The target is a Fido domain-containing protein from Bacillales.

Target sequence: MKKLSKELAFVINQRMIADYSPGEMVGVKEMGLLESAIERPFQTMFGDPLYPNVFDKATALFESIAKNHVFFNGNKRTALGCVMYFLYINDQKCVLPADVAADLVVDFVTKKKSFADVVELLKKNSVYVGN

Starting nanobody, numbered sequentially along the chain: QWQLVESGGGLVQAGGSLRLSCTASGRISSDTVMGWYRQTAGNEREWVAYILFGDSTLYADSVKGRFTISRDNAKNTVYLQMNSLKPEDTAVYYCAAYNVDNFFIITPKNADSWGQGTPVTVSS

Backbone model:
Amino acid sequence: MKKLSKELAFVINQRMIADYSPGEMVGVKEMGLLESAIERPFQTMFGDPLYPNVFDKATALFESIAKNHVFFNGNKRTALGCVMYFLYINDQKCVLPADVAADLVVDFVTKKKSFADVVELLKKNSVYVGN
Amino acid sequence: QWQLVESGGGLVQAGGSLRLSCTASGRISSDTVMGWYRQTAGNEREWVAYILFGDSTLYADSVKGRFTISRDNAKNTVYLQMNSLKPEDTAVYYCAAYNVDNFFIITPKNADSWGQGTPVTVSS
């Protein structure tokens, strides 16, 4: 299973700023937080994965970026973009309507949706696209 | 490119039901994303319902529990069953289809095809 690269995360942030908040500062504010966010999905405890499936891994990535101010700007949108690309490089195509995606981010940050709720939403709205 | 034709609109009293149909000129499958929008005079088109991968469905809060989207891939048709209709549901209803190969977030702007619209009027 493939990790999201720091370089792809930066490009996603750049695109989110360009598309949704042009003029805001692009880039990684806290590189240690970005590195930690990228690694978290692959953490183990006593040899067992903390995040066993691709949707658990994607949700862990989403949480770390959305909640921890990894980038100067656009952290919530960048977190969503990172989830979508992480799923895609791991053979899962996830699509969401814009209003559903916006609600997901807000509901998760305000604790109206749990980690498990996000996992289920991503799983339900994805299709396998691998060979 | 899809050609989409809506039908089933009309005049109905509040509390009534209508079933809208959207027939596509091309093949649709469980991998085809389709949706219904509605528009009132002077306003932007608003999202009503989507049918996504594996017939996963999503609804706007204003219609949840009253409307049901479904599809019949053998007939290349998507349906919107509208129950417990209210005057606020009065609008022109549009069907949209999406080729999602190049994006992850669905907006009206990135629809591949729109139908002509079917008017729905709900009288009190």

All structures and outcomes here are computed predictions, not experimental measurements.

## Round 1: isoleucine 106 to leucine

In the binder's CDR3, Ile106 packs against target Val95 and Leu96 and forms backbone hydrogen bonds with Leu96 and Ala98. Is binding diminished in the leucine variant?

Prediction: Yes, diminished. No reliable binding pose emerges, which suggests that side-chain shape matters here as well as hydrophobicity. The starting design remains the template, the best design so far and the one that receives each edit.

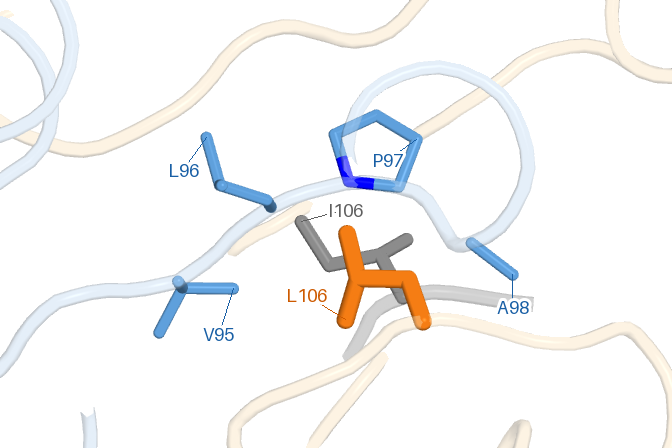
Isoleucine 106 to leucine near target Val95 to Ala98, with the old side chain gray, the new one orange and target residues blue. Each close-up shows one of several predicted models, with close polar atoms joined by dashes; some don't hold up in repeat predictions, and the text doesn't count them.

## Round 2: isoleucine 105 to tyrosine

The binder's neighbouring Ile105 rests against target Ala98. Gain, loss or no change from tyrosine?

Prediction: Loss. The variant cannot be placed on the target with confidence. A long aromatic side chain may be too bulky for this spot.

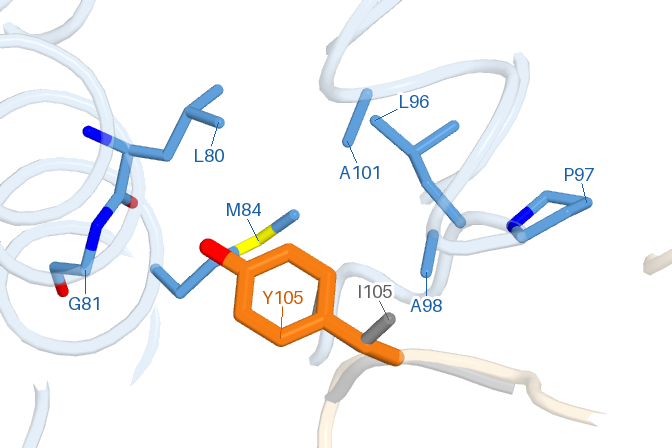
Isoleucine 105 to tyrosine, with target residues including Leu80, Met84, Ala98 and Ala101.

## Round 3: phenylalanine 104 to isoleucine

Phe104 of CDR3 lies against target Met84, Tyr85, Tyr88 and Lys93, and its backbone pairs with that of target Leu96. Does isoleucine favour or disfavour binding?

Prediction: It disfavours binding. The pose becomes uncertain, perhaps because a short, branched side chain cannot span the surface that the ring covers.

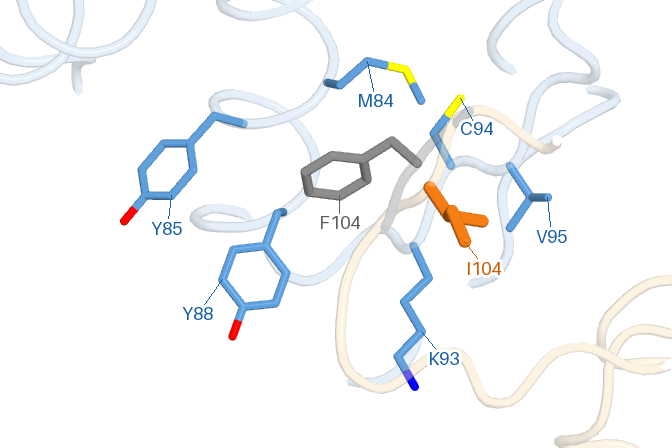
Phenylalanine 104 to isoleucine beside target Met84, Tyr85, Tyr88 and Lys93.

## Round 4: serine 56 to tryptophan

In the binder's CDR2, Ser56 hydrogen-bonds to target Asn125. Can the tryptophan variant out-bind the template?

Prediction: No, it falls short. No convincing complex forms. Replacing a small hydroxyl side chain with a large indole may crowd this part of the interface.

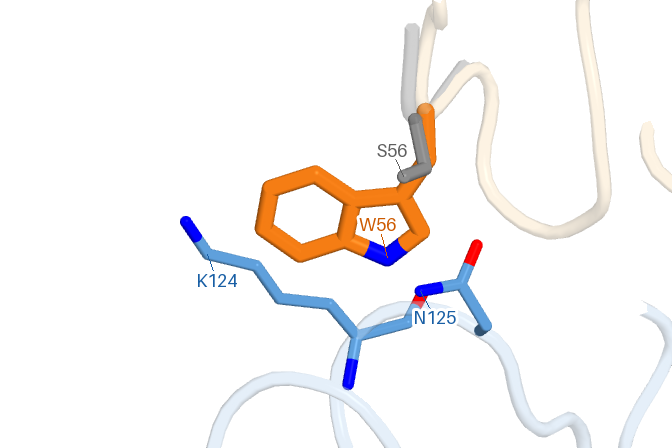
Serine 56 to tryptophan beside target Lys124 and Asn125.

## Round 5: isoleucine 106 to proline

Binder Ile106 touches target Val95 and Leu96 while its backbone pairs with Leu96 and Ala98. Is binding diminished in the proline variant?

Prediction: Yes, diminished. There is no dependable pose to inspect. Proline lacks an amide hydrogen and could disrupt the pairing, although the leucine result suggests that losing isoleucine's shape is already costly.

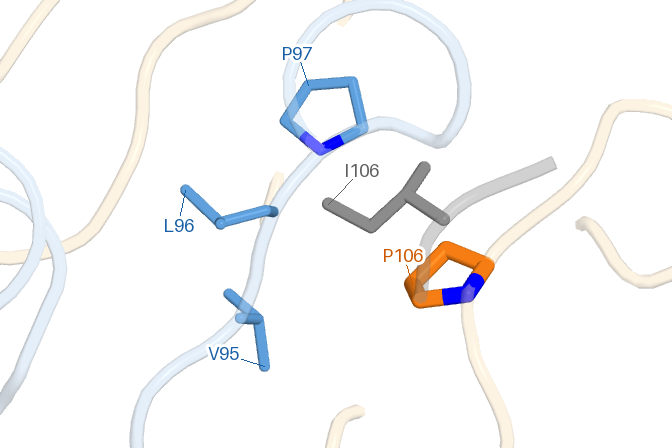
Isoleucine 106 to proline, with the variant laid onto the earlier design's pose beside target Val95, Leu96 and Pro97.

## Round 6: phenylalanine 104 to tryptophan

Binder Phe104 meets target Met84, Tyr85 and Tyr88 on a helix and Lys93 on a strand. Gain, loss or no change from the larger aromatic, tryptophan?

Prediction: Loss. The binder's placement is left in doubt. Aromatic character alone seems insufficient, and the fused rings may not fit where a phenyl ring does.

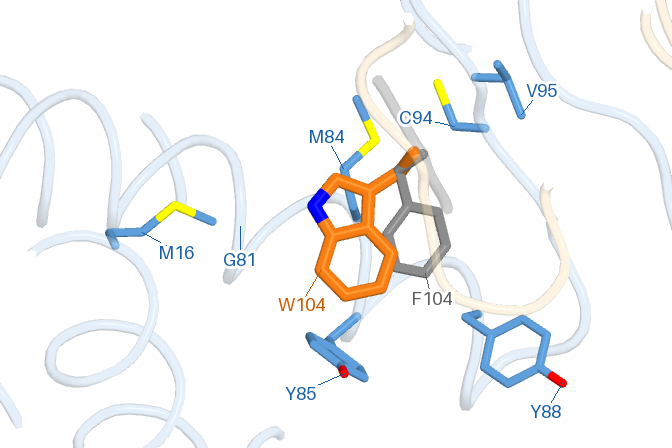
Phenylalanine 104 to tryptophan, with target residues including Met16, Met84, Tyr85 and Tyr88.

## Round 7: phenylalanine 53 to tryptophan

Phe53 of CDR2 covers the target's strand residues Lys93, Val95, Ser126 and Val127. Does tryptophan favour or disfavour binding?

Prediction: It disfavours binding. Without a trustworthy pose the cause is uncertain, but the extra bulk might keep the loop from settling against these strands.

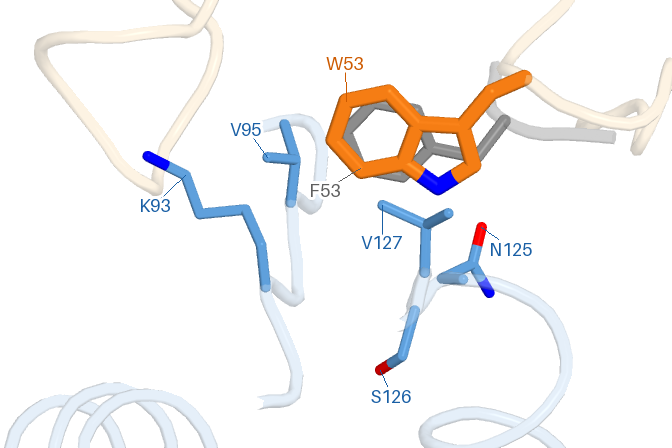
Phenylalanine 53 to tryptophan near target Lys93, Val95 and Asn125 to Val127.

## Round 8: phenylalanine 104 to leucine

Binder Phe104 contacts target Met84, Tyr85, Tyr88 and Lys93. Can a variant with leucine, hydrophobic but not aromatic, out-bind the template?

Prediction: No, it falls short. It finds no well-defined pose. Taken with isoleucine and tryptophan, this points to a site that prefers both the size and the flatness of phenylalanine.

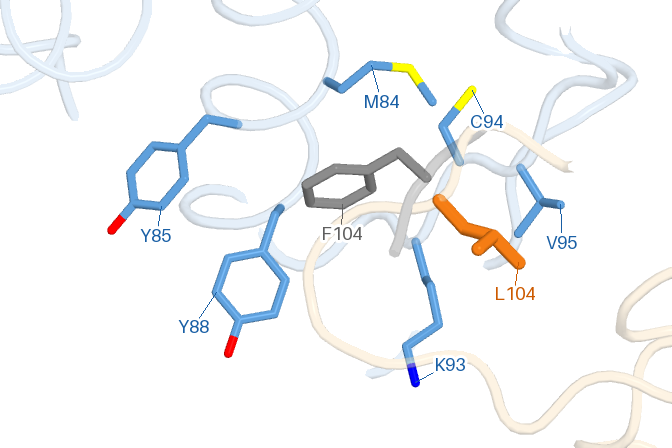
Phenylalanine 104 to leucine beside target Met84, Tyr85, Tyr88 and Lys93.

## Round 9: leucine 52 to histidine

Leu52 of CDR2 leans on target Asn125. Is binding diminished in the histidine variant?

Prediction: No; it is enhanced. His52 keeps the packing and adds a hydrogen bond to Asn125, while the binder's framework Trp47 gains contact with target Pro97. A polar ring probably suits the asparagine amide better than a hydrocarbon does. This variant becomes the template.

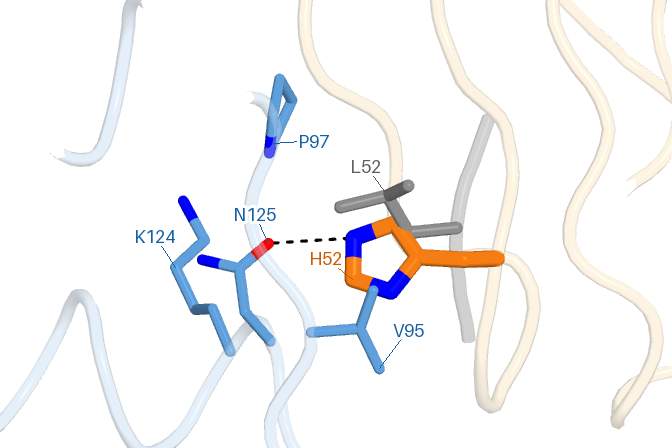
Leucine 52 to histidine near target Val95, Pro97, Lys124 and Asn125.

## Round 10: phenylalanine 104 to leucine

In the His52 template, binder Phe104 still sits against target Met84, Tyr85, Tyr88 and Lys93. Gain, loss or no change from leucine in this setting?

Prediction: Loss, and a large one. The pose is again unreliable. The added hydrogen bond in CDR2 apparently cannot make up for removing the CDR3 ring.

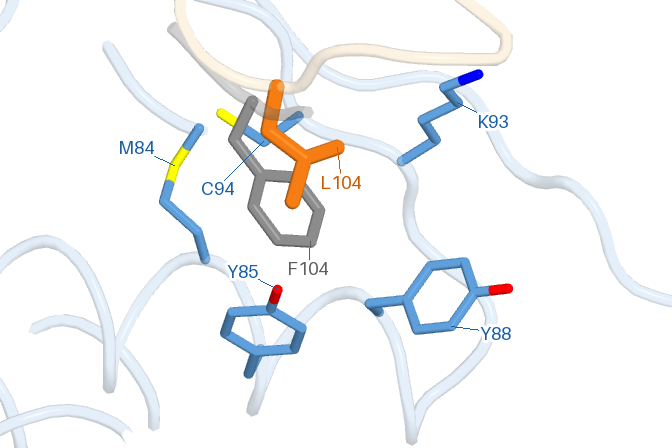
Phenylalanine 104 to leucine near target Met84, Tyr85, Tyr88, Lys93 and Cys94.

## Round 11: tyrosine 50 to leucine

Tyr50 of CDR2 presses against target Pro97. Does leucine favour or disfavour binding?

Prediction: It strongly favours binding. Leu50 also contacts Pro97, and the binder's framework Asp61 now lies near target Asp103, a normally unfavourable pairing of like charges. These contacts do not explain so large a gain, though a smaller side chain may let the surfaces fit more closely. Leu50 joins His52 in the template.

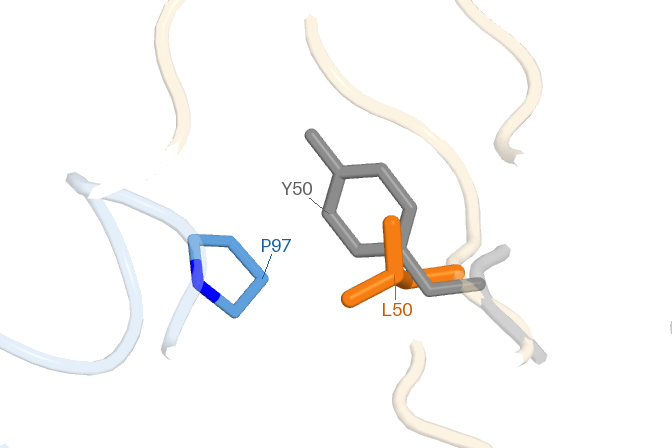
Tyrosine 50 to leucine beside target Pro97.

## Round 12: phenylalanine 104 to leucine

With Leu50 and His52 in the binder, Phe104 retains its contacts with target Met84, Tyr85, Tyr88 and Lys93 and its backbone bond to Leu96. Can the leucine variant out-bind this template?

Prediction: No, it falls short. This time there is a pose to read: Leu104 forms backbone hydrogen bonds with target Cys94 and Leu96 but loses the ring's packing. Binder Asn102 now touches target Tyr88, and binder Phe103 meets target Met84 and Tyr85 while giving up its backbone bond to Lys93. The loop seems to rearrange over the vacated surface without fully compensating.

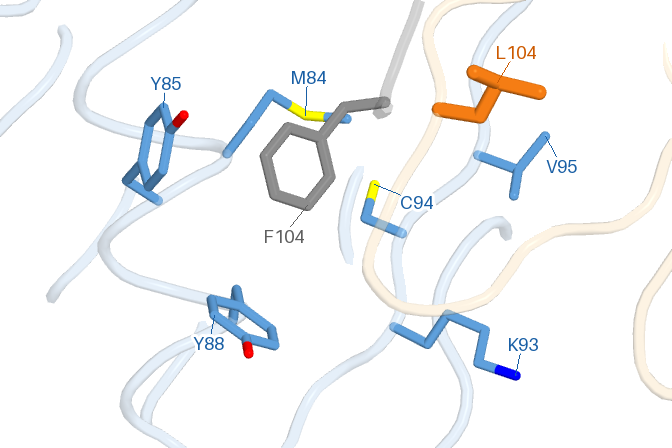
Phenylalanine 104 to leucine with target Met84, Tyr85, Tyr88 and Lys93 to Val95.

## Round 13: phenylalanine 53 to glycine

Binder Phe53 lies across target Lys93, Val95, Ser126 and Val127. Is binding diminished in the glycine variant?

Prediction: Yes, greatly diminished. Gly53 only grazes target Val127. Binder His52 loses its hydrogen bond and packing with target Asn125 and contacts Val127 instead. Binder Leu58 gains contact with target Val100, and binder Asp61 is no longer close to target Asp103. The phenyl ring probably supplies well-sized packing and helps hold CDR2 in position.

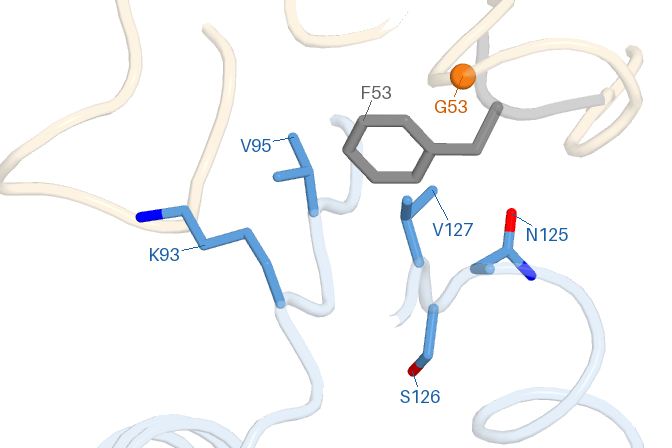
Phenylalanine 53 to glycine near target Lys93, Val95 and Asn125 to Val127.

## Round 14: glycine 54 to arginine

Gly54 of CDR2 makes no consistent contact with the target. Gain, loss or no change from arginine?

Prediction: Gain. Arg54 hydrogen-bonds to the backbone of target Lys124 and Ser126. Binder Phe53 also picks up target Asn125, and binder Ser56 meets target Lys124. Arginine's long side chain probably helps by carrying hydrogen-bond donors to carbonyls that glycine cannot reach. The template takes on Arg54.

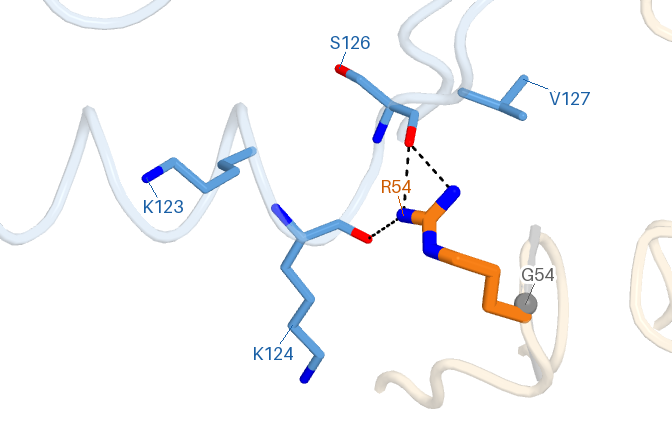
Glycine 54 to arginine beside target Lys123, Lys124, Ser126 and Val127.

## Round 15: valine 100 to glutamate

The binder's Val100, in CDR3, packs against target Lys93 and Val95, and its backbone hydrogen-bonds to Lys93. Does glutamate favour or disfavour binding?

Prediction: It disfavours binding. Glu100 merely brushes Lys93, with no salt bridge despite the opposite charges, and the packing and backbone bond are gone. A compact hydrophobic residue seems better matched to target Val95 and the lysine's hydrocarbon stem.

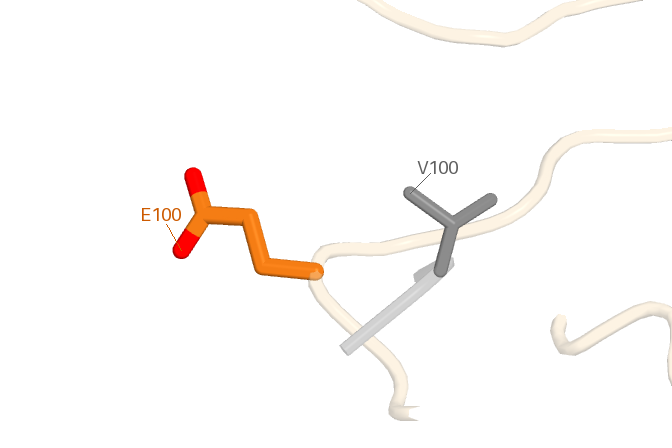
Valine 100 to glutamate, with the old binder laid onto the new pose and no target residue near enough to draw.

## What this target wants from a binder

The best design carries tyrosine 50 to leucine, leucine 52 to histidine and glycine 54 to arginine. It is predicted to bind far better than the starting nanobody, and its interface is modelled with confidence.

Final sequence: QWQLVESGGGLVQAGGSLRLSCTASGRISSDTVMGWYRQTAGNEREWVALIHFRDSTLYADSVKGRFTISRDNAKNTVYLQMNSLKPEDTAVYYCAAYNVDNFFIITPKNADSWGQGTPVTVSS

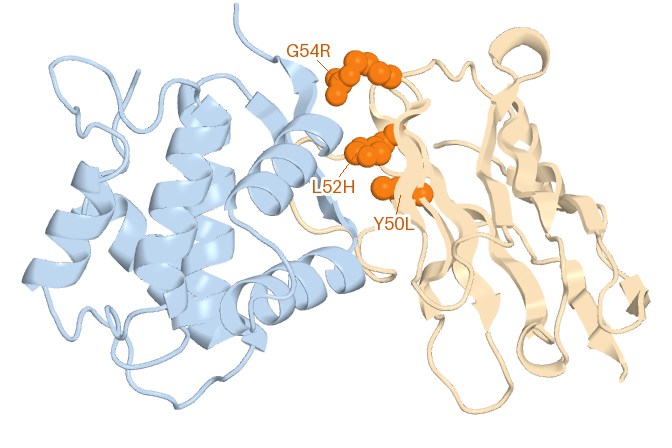
The whole final complex, with the target pale blue, the binder pale orange and the side chains that differ from the start as orange spheres.

In CDR3, the predictions favour keeping the backbone bonds to target Lys93, Leu96 and Ala98, along with closely fitted hydrophobic side chains. That means phenylalanine at binder position 104 against target Met84, Tyr85 and Tyr88, isoleucine at 105 and 106, and valine at 100.

In CDR2, they favour leucine at 50 against target Pro97 and phenylalanine at 53 across target Val95 and Val127. Polar partners suit the target's Lys124 to Ser126 stretch: histidine at binder position 52 for Asn125, and arginine at 54 for the backbone.

The predictions argue against tryptophan at binder positions 53, 56 or 104, tyrosine at 105 and glutamate at 100. They also disfavour removing the ring at 53 or 104, and putting proline or even the closely related leucine at 106.